Designing a minibinder against a Bacteroidota four helix bundle protein

The starting design is a 78-residue minibinder that lays its second and third helices, and the loop between them, across a mostly helical face of its target, a four helix bundle protein from Bacteroidota.

Target sequence: MFDFEKLHVYSRTKEYNKKVTDLISISNYNRTTKDQLRRASLSILLNIAEGSGRFTNPDRRKFYIISRGSIFECIAIFDYLHYINQLDKVQFDLFYKELEEISKMLYTMIKRLS

Starting design: SRPVTEDDIRRRVDELSAELSREFGVPLAEVQRLAQPRLEAFLDALEDGLITDIRLFDQFFAFWQGVQRAFVAERAAQ

Modelled complex:
Amino acid sequence: MFDFEKLHVYSRTKEYNKKVTDLISISNYNRTTKDQLRRASLSILLNIAEGSGRFTNPDRRKFYIISRGSIFECIAIFDYLHYINQLDKVQFDLFYKELEEISKMLYTMIKRLS
Amino acid sequence: SRPVTEDDIRRRVDELSAELSREFGVPLAEVQRLAQPRLEAFLDALEDGLITDIRLFDQFFAFWQGVQRAFVAERAAQ
């Protein structure tokens, strides 16, 4: 078992990514939107894993910061989808809350590495 | 586009590692060690069904290639 697999934030981000995969699979979003959402969502996960495998605090912090930036990108995409009535309020609030929780975990981790 | 396989991911990482080792004169085993966390993350994401097609993988690999190049270059300067 890799070190990143033991992190709660990694596990939570995997759960988020599975929900995004499910959303995309049943959606009629255009291809560009689907690609952007998949890319941004998976970026959160992969950068957590990469950071956890680095040996220095600046390197680890760098990847966790990139991961948080991808969360903001996901929120922007969901906000737009909600604005154009392609994601209902209930689903938007659920994704927003999950991403906010992951962002708070990463923020704490980033601060500890500063 | 076709599904990504474990062999696709390993081949791409191995090819990049050999290229960077030659370019910067860093031992291949050391370049491979530096690549290991991302390789493992790619394989774990594949196992969980999160890498759904080759185009998605190619985007992440292209981004990571630049990151990995910078790490290998830094190692060579030590």

On binder helix 2, Arg38 forms a salt bridge with target Glu50, while Asp44 and Asp48 pair with target Lys14. Binder Phe42, Leu50, Ile51, Leu56 and Phe60 cover a nonpolar patch around target Leu42 and Leu46. All structures and binding outcomes here come from computation, not experiment. Each variant is made from and compared with the best design so far, called the reference.

What does V13F, a larger hydrophobic side chain in binder helix 1, do?

Result: The variant ranks lower. Neither Val13 nor Phe13 keeps a steady contact with the target, so the interface offers no explanation. The ring may disturb the binder's own packing.

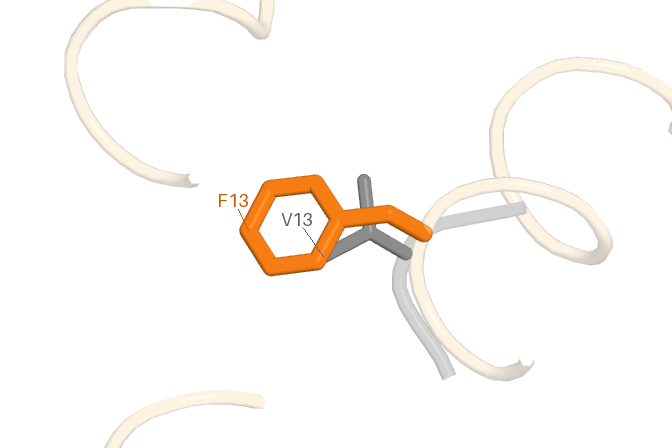
V13F, with the old side chain gray and the new one orange; target residues, blue in close-ups, are too distant to appear here. Here and below, any dashes link polar atoms that lie close in one sampled model; the text counts only contacts that most of the models share.

How does P37R, in binder helix 2, fare?

Result: It comes out behind in the prediction. Pro37 rests against target Glu50 and Gly53, whereas the arginine variant cannot be placed reliably. Glycine lets a neighbouring helix approach closely, which probably suits a compact residue better than a long, charged one.

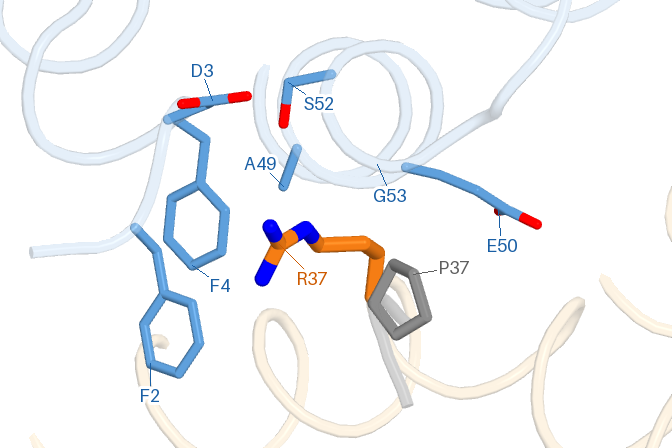
P37R beside target Phe4, Ala49, Glu50 and Gly53.

What if D53Y swaps an acid in the binder's loop for an aromatic ring?

Result: By the model, this variant is far less likely to bind. Asp53 has no steady target contact in the reference, and the variant's position is uncertain, so the cause is unclear. The aspartate may support the loop's shape or complement nearby target Arg38.

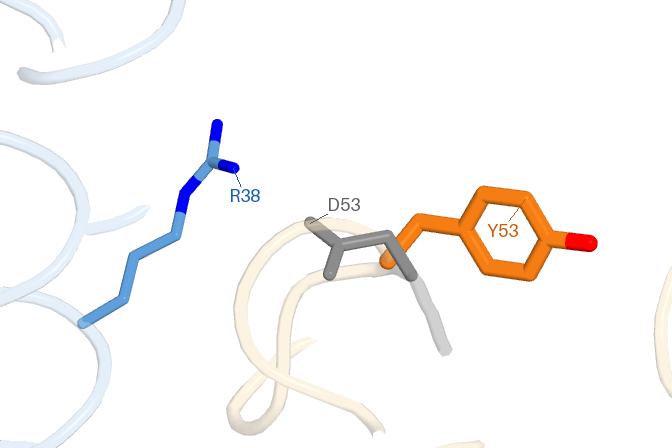
D53Y near target Arg38, with the variant laid onto the reference pose.

What happens when F60W enlarges a ring on binder helix 3?

Result: The edit is predicted to destabilize the complex. Phe60 lies against target Arg39, Leu42, Ser43 and Leu46, but Trp60 keeps only Arg39 and Leu46. The bigger ring seems to fit less well against this target helix.

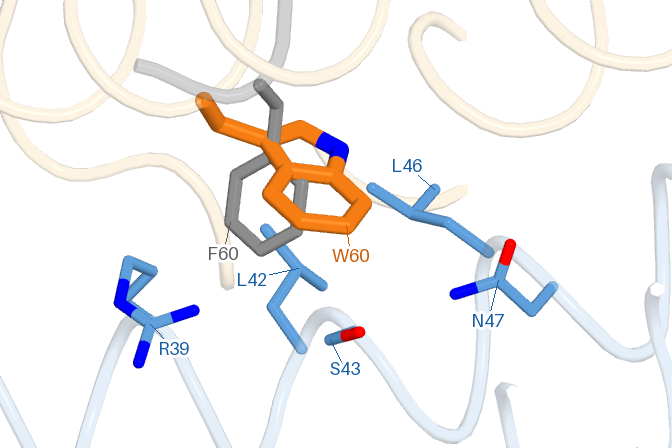
F60W facing target Arg39, Leu42, Ser43 and Leu46.

Does it matter if D48Q removes a charge from binder helix 2?

Result: The ranking is about level, and the reference stays. Asp48's salt bridge to target Lys14 gives way to Gln48 touching and hydrogen bonding to target Lys18. Elsewhere, hydrogen bonds from binder Leu34 to target Arg54 and from binder Arg38 to target Asn47 disappear. The gains and losses may roughly cancel.

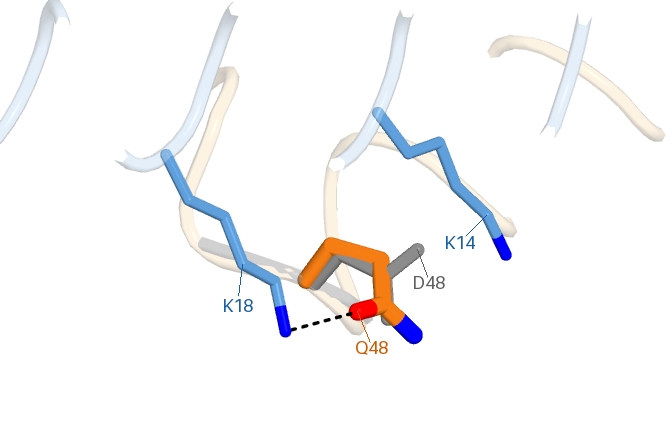
D48Q with target Lys14 and Lys18.

How does the binder's loop respond to L50S?

Result: The edit is computed to be strongly unfavorable. Leu50 nestles against target Asn17, Lys18 and Leu42, and with serine the model finds no dependable arrangement. A small polar group probably cannot cover the nonpolar surface there, which includes the carbon chain of lysine.

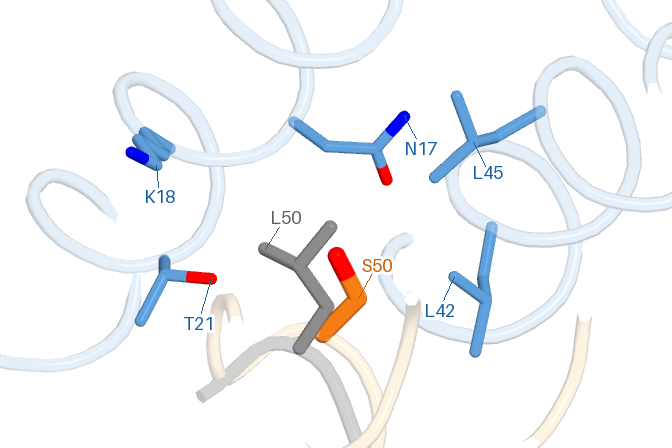
L50S laid onto the reference pose, near target Asn17, Lys18 and Leu42.

What follows from W64L on binder helix 3?

Result: This variant ranks lower. Trp64 hydrogen bonds to target Glu50, while the leucine variant has no trustworthy placement. Leucine is hydrophobic too, but it lacks tryptophan's ring NH and broad surface, and either loss could matter.

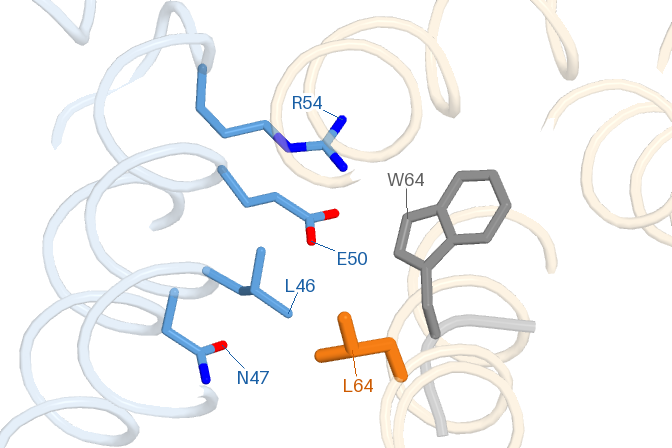
W64L among target Leu46, Asn47, Glu50 and Arg54.

And F63L, one position earlier in the binder?

Result: The prediction puts it behind the reference. Neither side chain at binder position 63 touches the target steadily, so contacts do not account for this. The ring might help hold neighbouring binder residues in place.

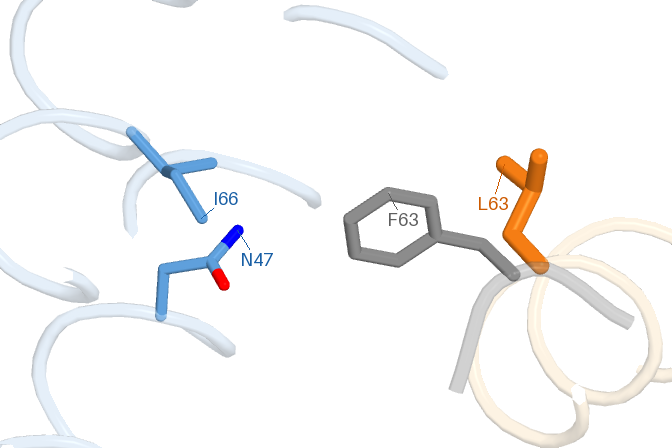
F63L near target Asn47 and Ile66.

What does F60V, a small branched side chain on binder helix 3, do?

Result: It comes out far ahead in the prediction and becomes the reference. Val60 keeps the ring's contacts with target Arg39, Leu42 and Leu46, dropping Ser43. Binder Gln59 now meets target Arg39, and binder Phe63 meets target Ile66, suggesting that less bulk lets the helix settle more snugly. That apparently outweighs binder Leu50 leaving target Leu42 and binder Arg55 nearing the like-charged target Arg38.

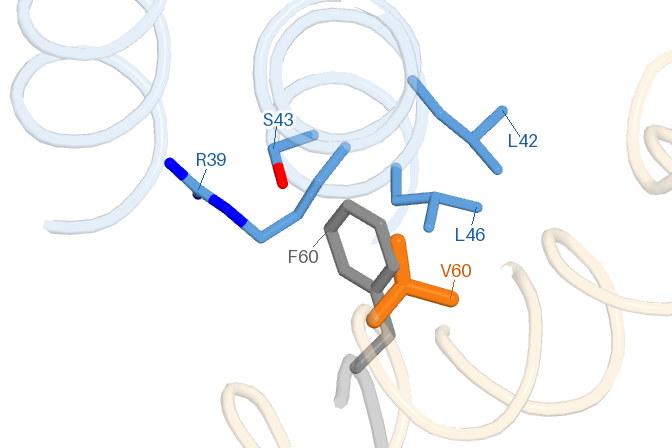
F60V against target Arg39, Leu42, Ser43 and Leu46.

With Val60 carried forward, how does V60Y compare?

Result: It ranks far lower. Tyr60 touches target Arg39, Ser43 and Leu46 but loses Leu42. Binder Leu56 also loses target Leu42, binder Gln59 leaves target Arg39, and the reference's hydrogen bond from binder Thr52 to target Arg38 breaks. A large ring here plausibly props the surfaces apart.

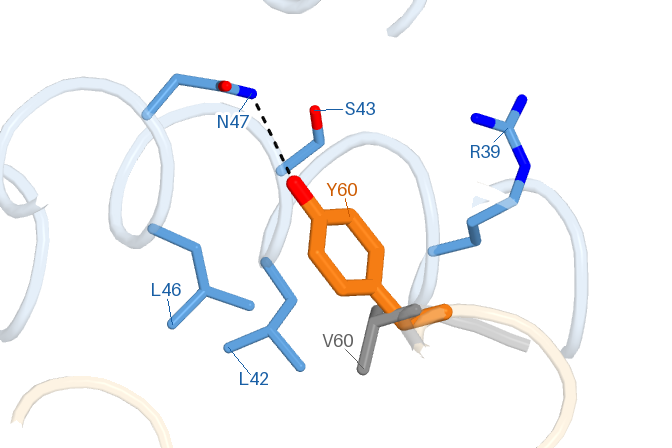
V60Y with target Arg39, Leu42, Ser43 and Leu46.

What if L50I changes only the branching of a binder loop residue?

Result: The model makes this variant less likely to bind. Ile50 retains leucine's contacts with target Asn17 and Lys18 and adds Lys14, so lost contacts are not the explanation. Branching next to the backbone may suit the loop less well.

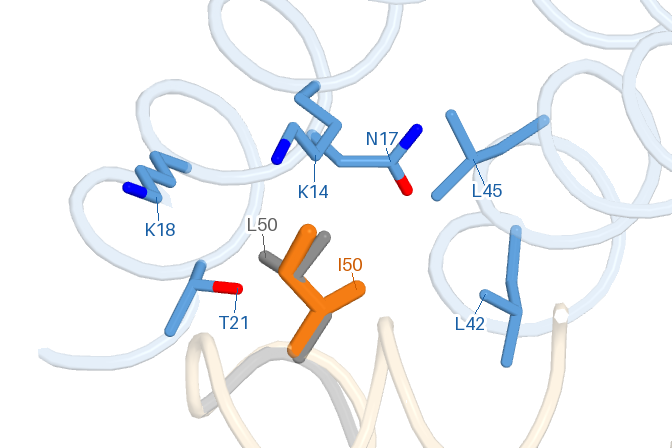
L50I alongside target Lys14, Asn17, Lys18 and Leu42.

How does R38K, which keeps a positive charge on binder helix 2, turn out?

Result: The swap is computed to be unfavorable. Lys38 preserves the salt bridge with target Glu50 and hydrogen bonds to the backbone of target Leu46. It gives up arginine's packing against that leucine and its hydrogen bond to target Asn47. Arginine's flat, branched tip probably serves these neighbours together better than a single amine can.

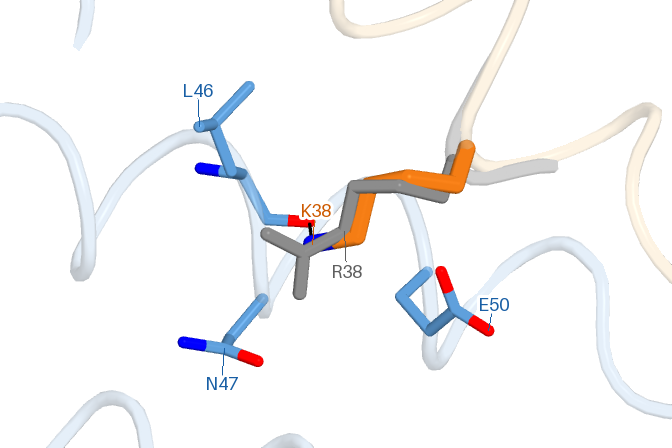
R38K facing target Leu46, Asn47 and Glu50.

What is the effect of F71R, toward the end of binder helix 3?

Result: The prediction is essentially unchanged, and Phe71 stays. In the reference, the ring lies against target Arg54, Asp59, Lys62 and Phe63. Arg71 touches only target Arg54, bringing like charges together. The contacts would suggest a cost, so this edge of the interface may simply be tolerant.

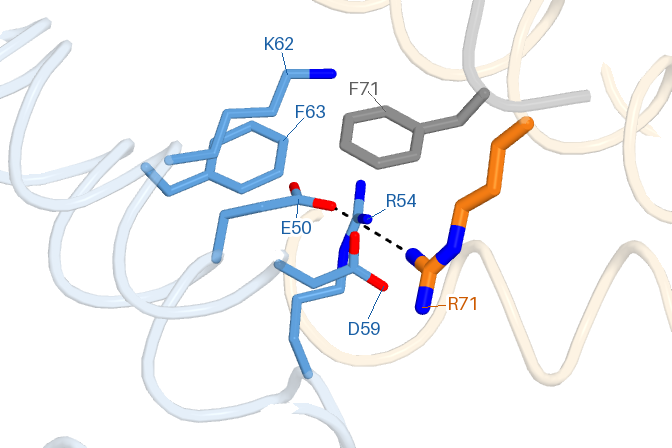
F71R near target Arg54, Asp59, Lys62 and Phe63.

What happens when A41Q lengthens a side chain on binder helix 2?

Result: The edit is predicted to destabilize the complex greatly. Ala41 only grazes target Phe4, Tyr10, Leu46 and Ala49, and the glutamine variant cannot be positioned with confidence. A longer polar group may be both crowded and short of hydrogen bond partners in these largely nonpolar surroundings.

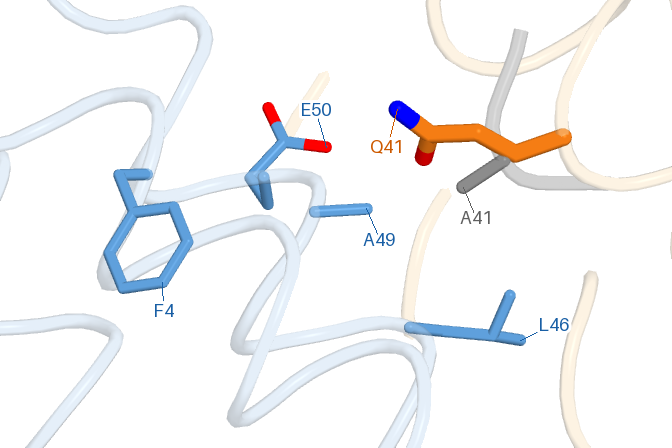
A41Q among target Phe4, Leu46, Ala49 and Glu50.

How does an aromatic ring, A41Y, do at the same position?

Result: It falls far behind in the prediction. Alanine's light contacts again give way to an uncertain placement. Since an amide and a ring both fare poorly, size is the likelier problem. Light contact need not mean spare room.

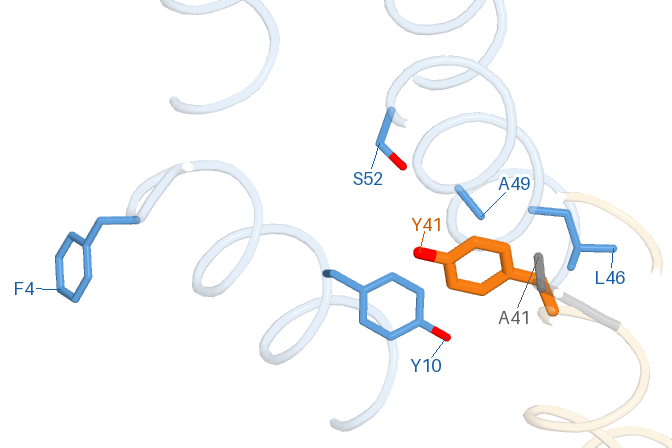
A41Y among target Phe4, Tyr10, Leu46 and Ala49.

What does D44K, a charge reversal on binder helix 2, do?

Result: It is predicted to stabilize the complex greatly and becomes the reference. Asp44 touches target Phe4, hydrogen bonds to Tyr10 and pairs with Lys14, but it also sits near the target's negative Glu5. Lys44 forms a salt bridge with that glutamate and lies along target Phe2, Phe4 and Glu5. The new pairing and wider packing probably outweigh the lost bonds and the proximity of target Lys14. Meanwhile, binder Leu50 trades target Lys18 for Lys14, and binder Arg55 gains packing against target Asp35.

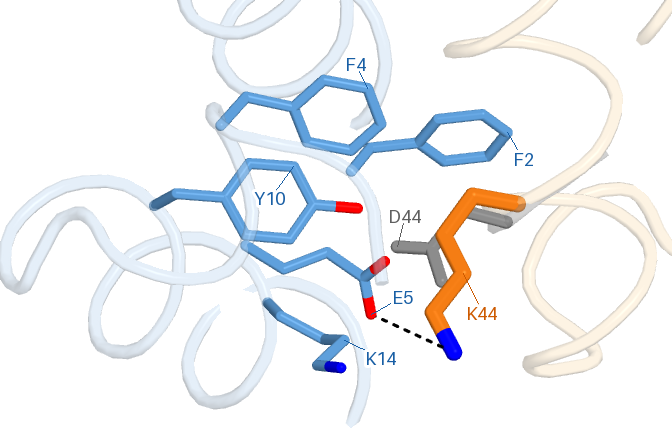
D44K with target Phe2, Phe4, Glu5, Tyr10 and Lys14.

The best design overall carries F60V and D44K. It ranks far higher than the start, and its interface is predicted with confidence.

Final design: SRPVTEDDIRRRVDELSAELSREFGVPLAEVQRLAQPRLEAFLKALEDGLITDIRLFDQVFAFWQGVQRAFVAERAAQ

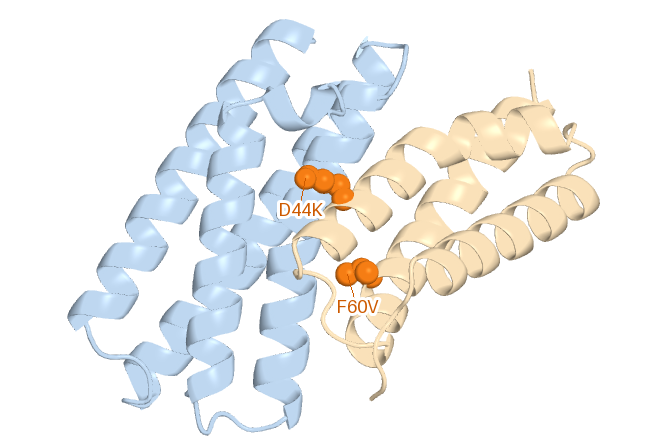
The final complex, with the target pale blue, the binder pale orange and the side chains from F60V and D44K as orange spheres.

Against this target, the predictions favor compact side chains where the helices meet. Binder position 60, facing target Arg39, Leu42 and Leu46, does better with valine than with any aromatic residue tried. Position 41 does far better with alanine than with glutamine or tyrosine, and position 37 prefers proline to arginine. In the binder's loop, position 50 favors leucine over its isomer and, by a wide margin, over serine.

Around these, the predictions favor well-matched polar partners: binder Arg38 for target Glu50 and Asn47, binder Trp64 for the same glutamate, and binder Lys44 for target Glu5 and the nearby phenylalanines. Binder Asp53 and Phe63, which in the final complex meet target Arg38 and Ile66 respectively, are worth keeping, as is Val13 away from the interface. Binder positions 48 and 71 each tolerate the one alternative tried. The main things to avoid, by the model, are bulk at binder positions 41 and 60, a small polar residue at 50, and tyrosine in place of the acid at 53.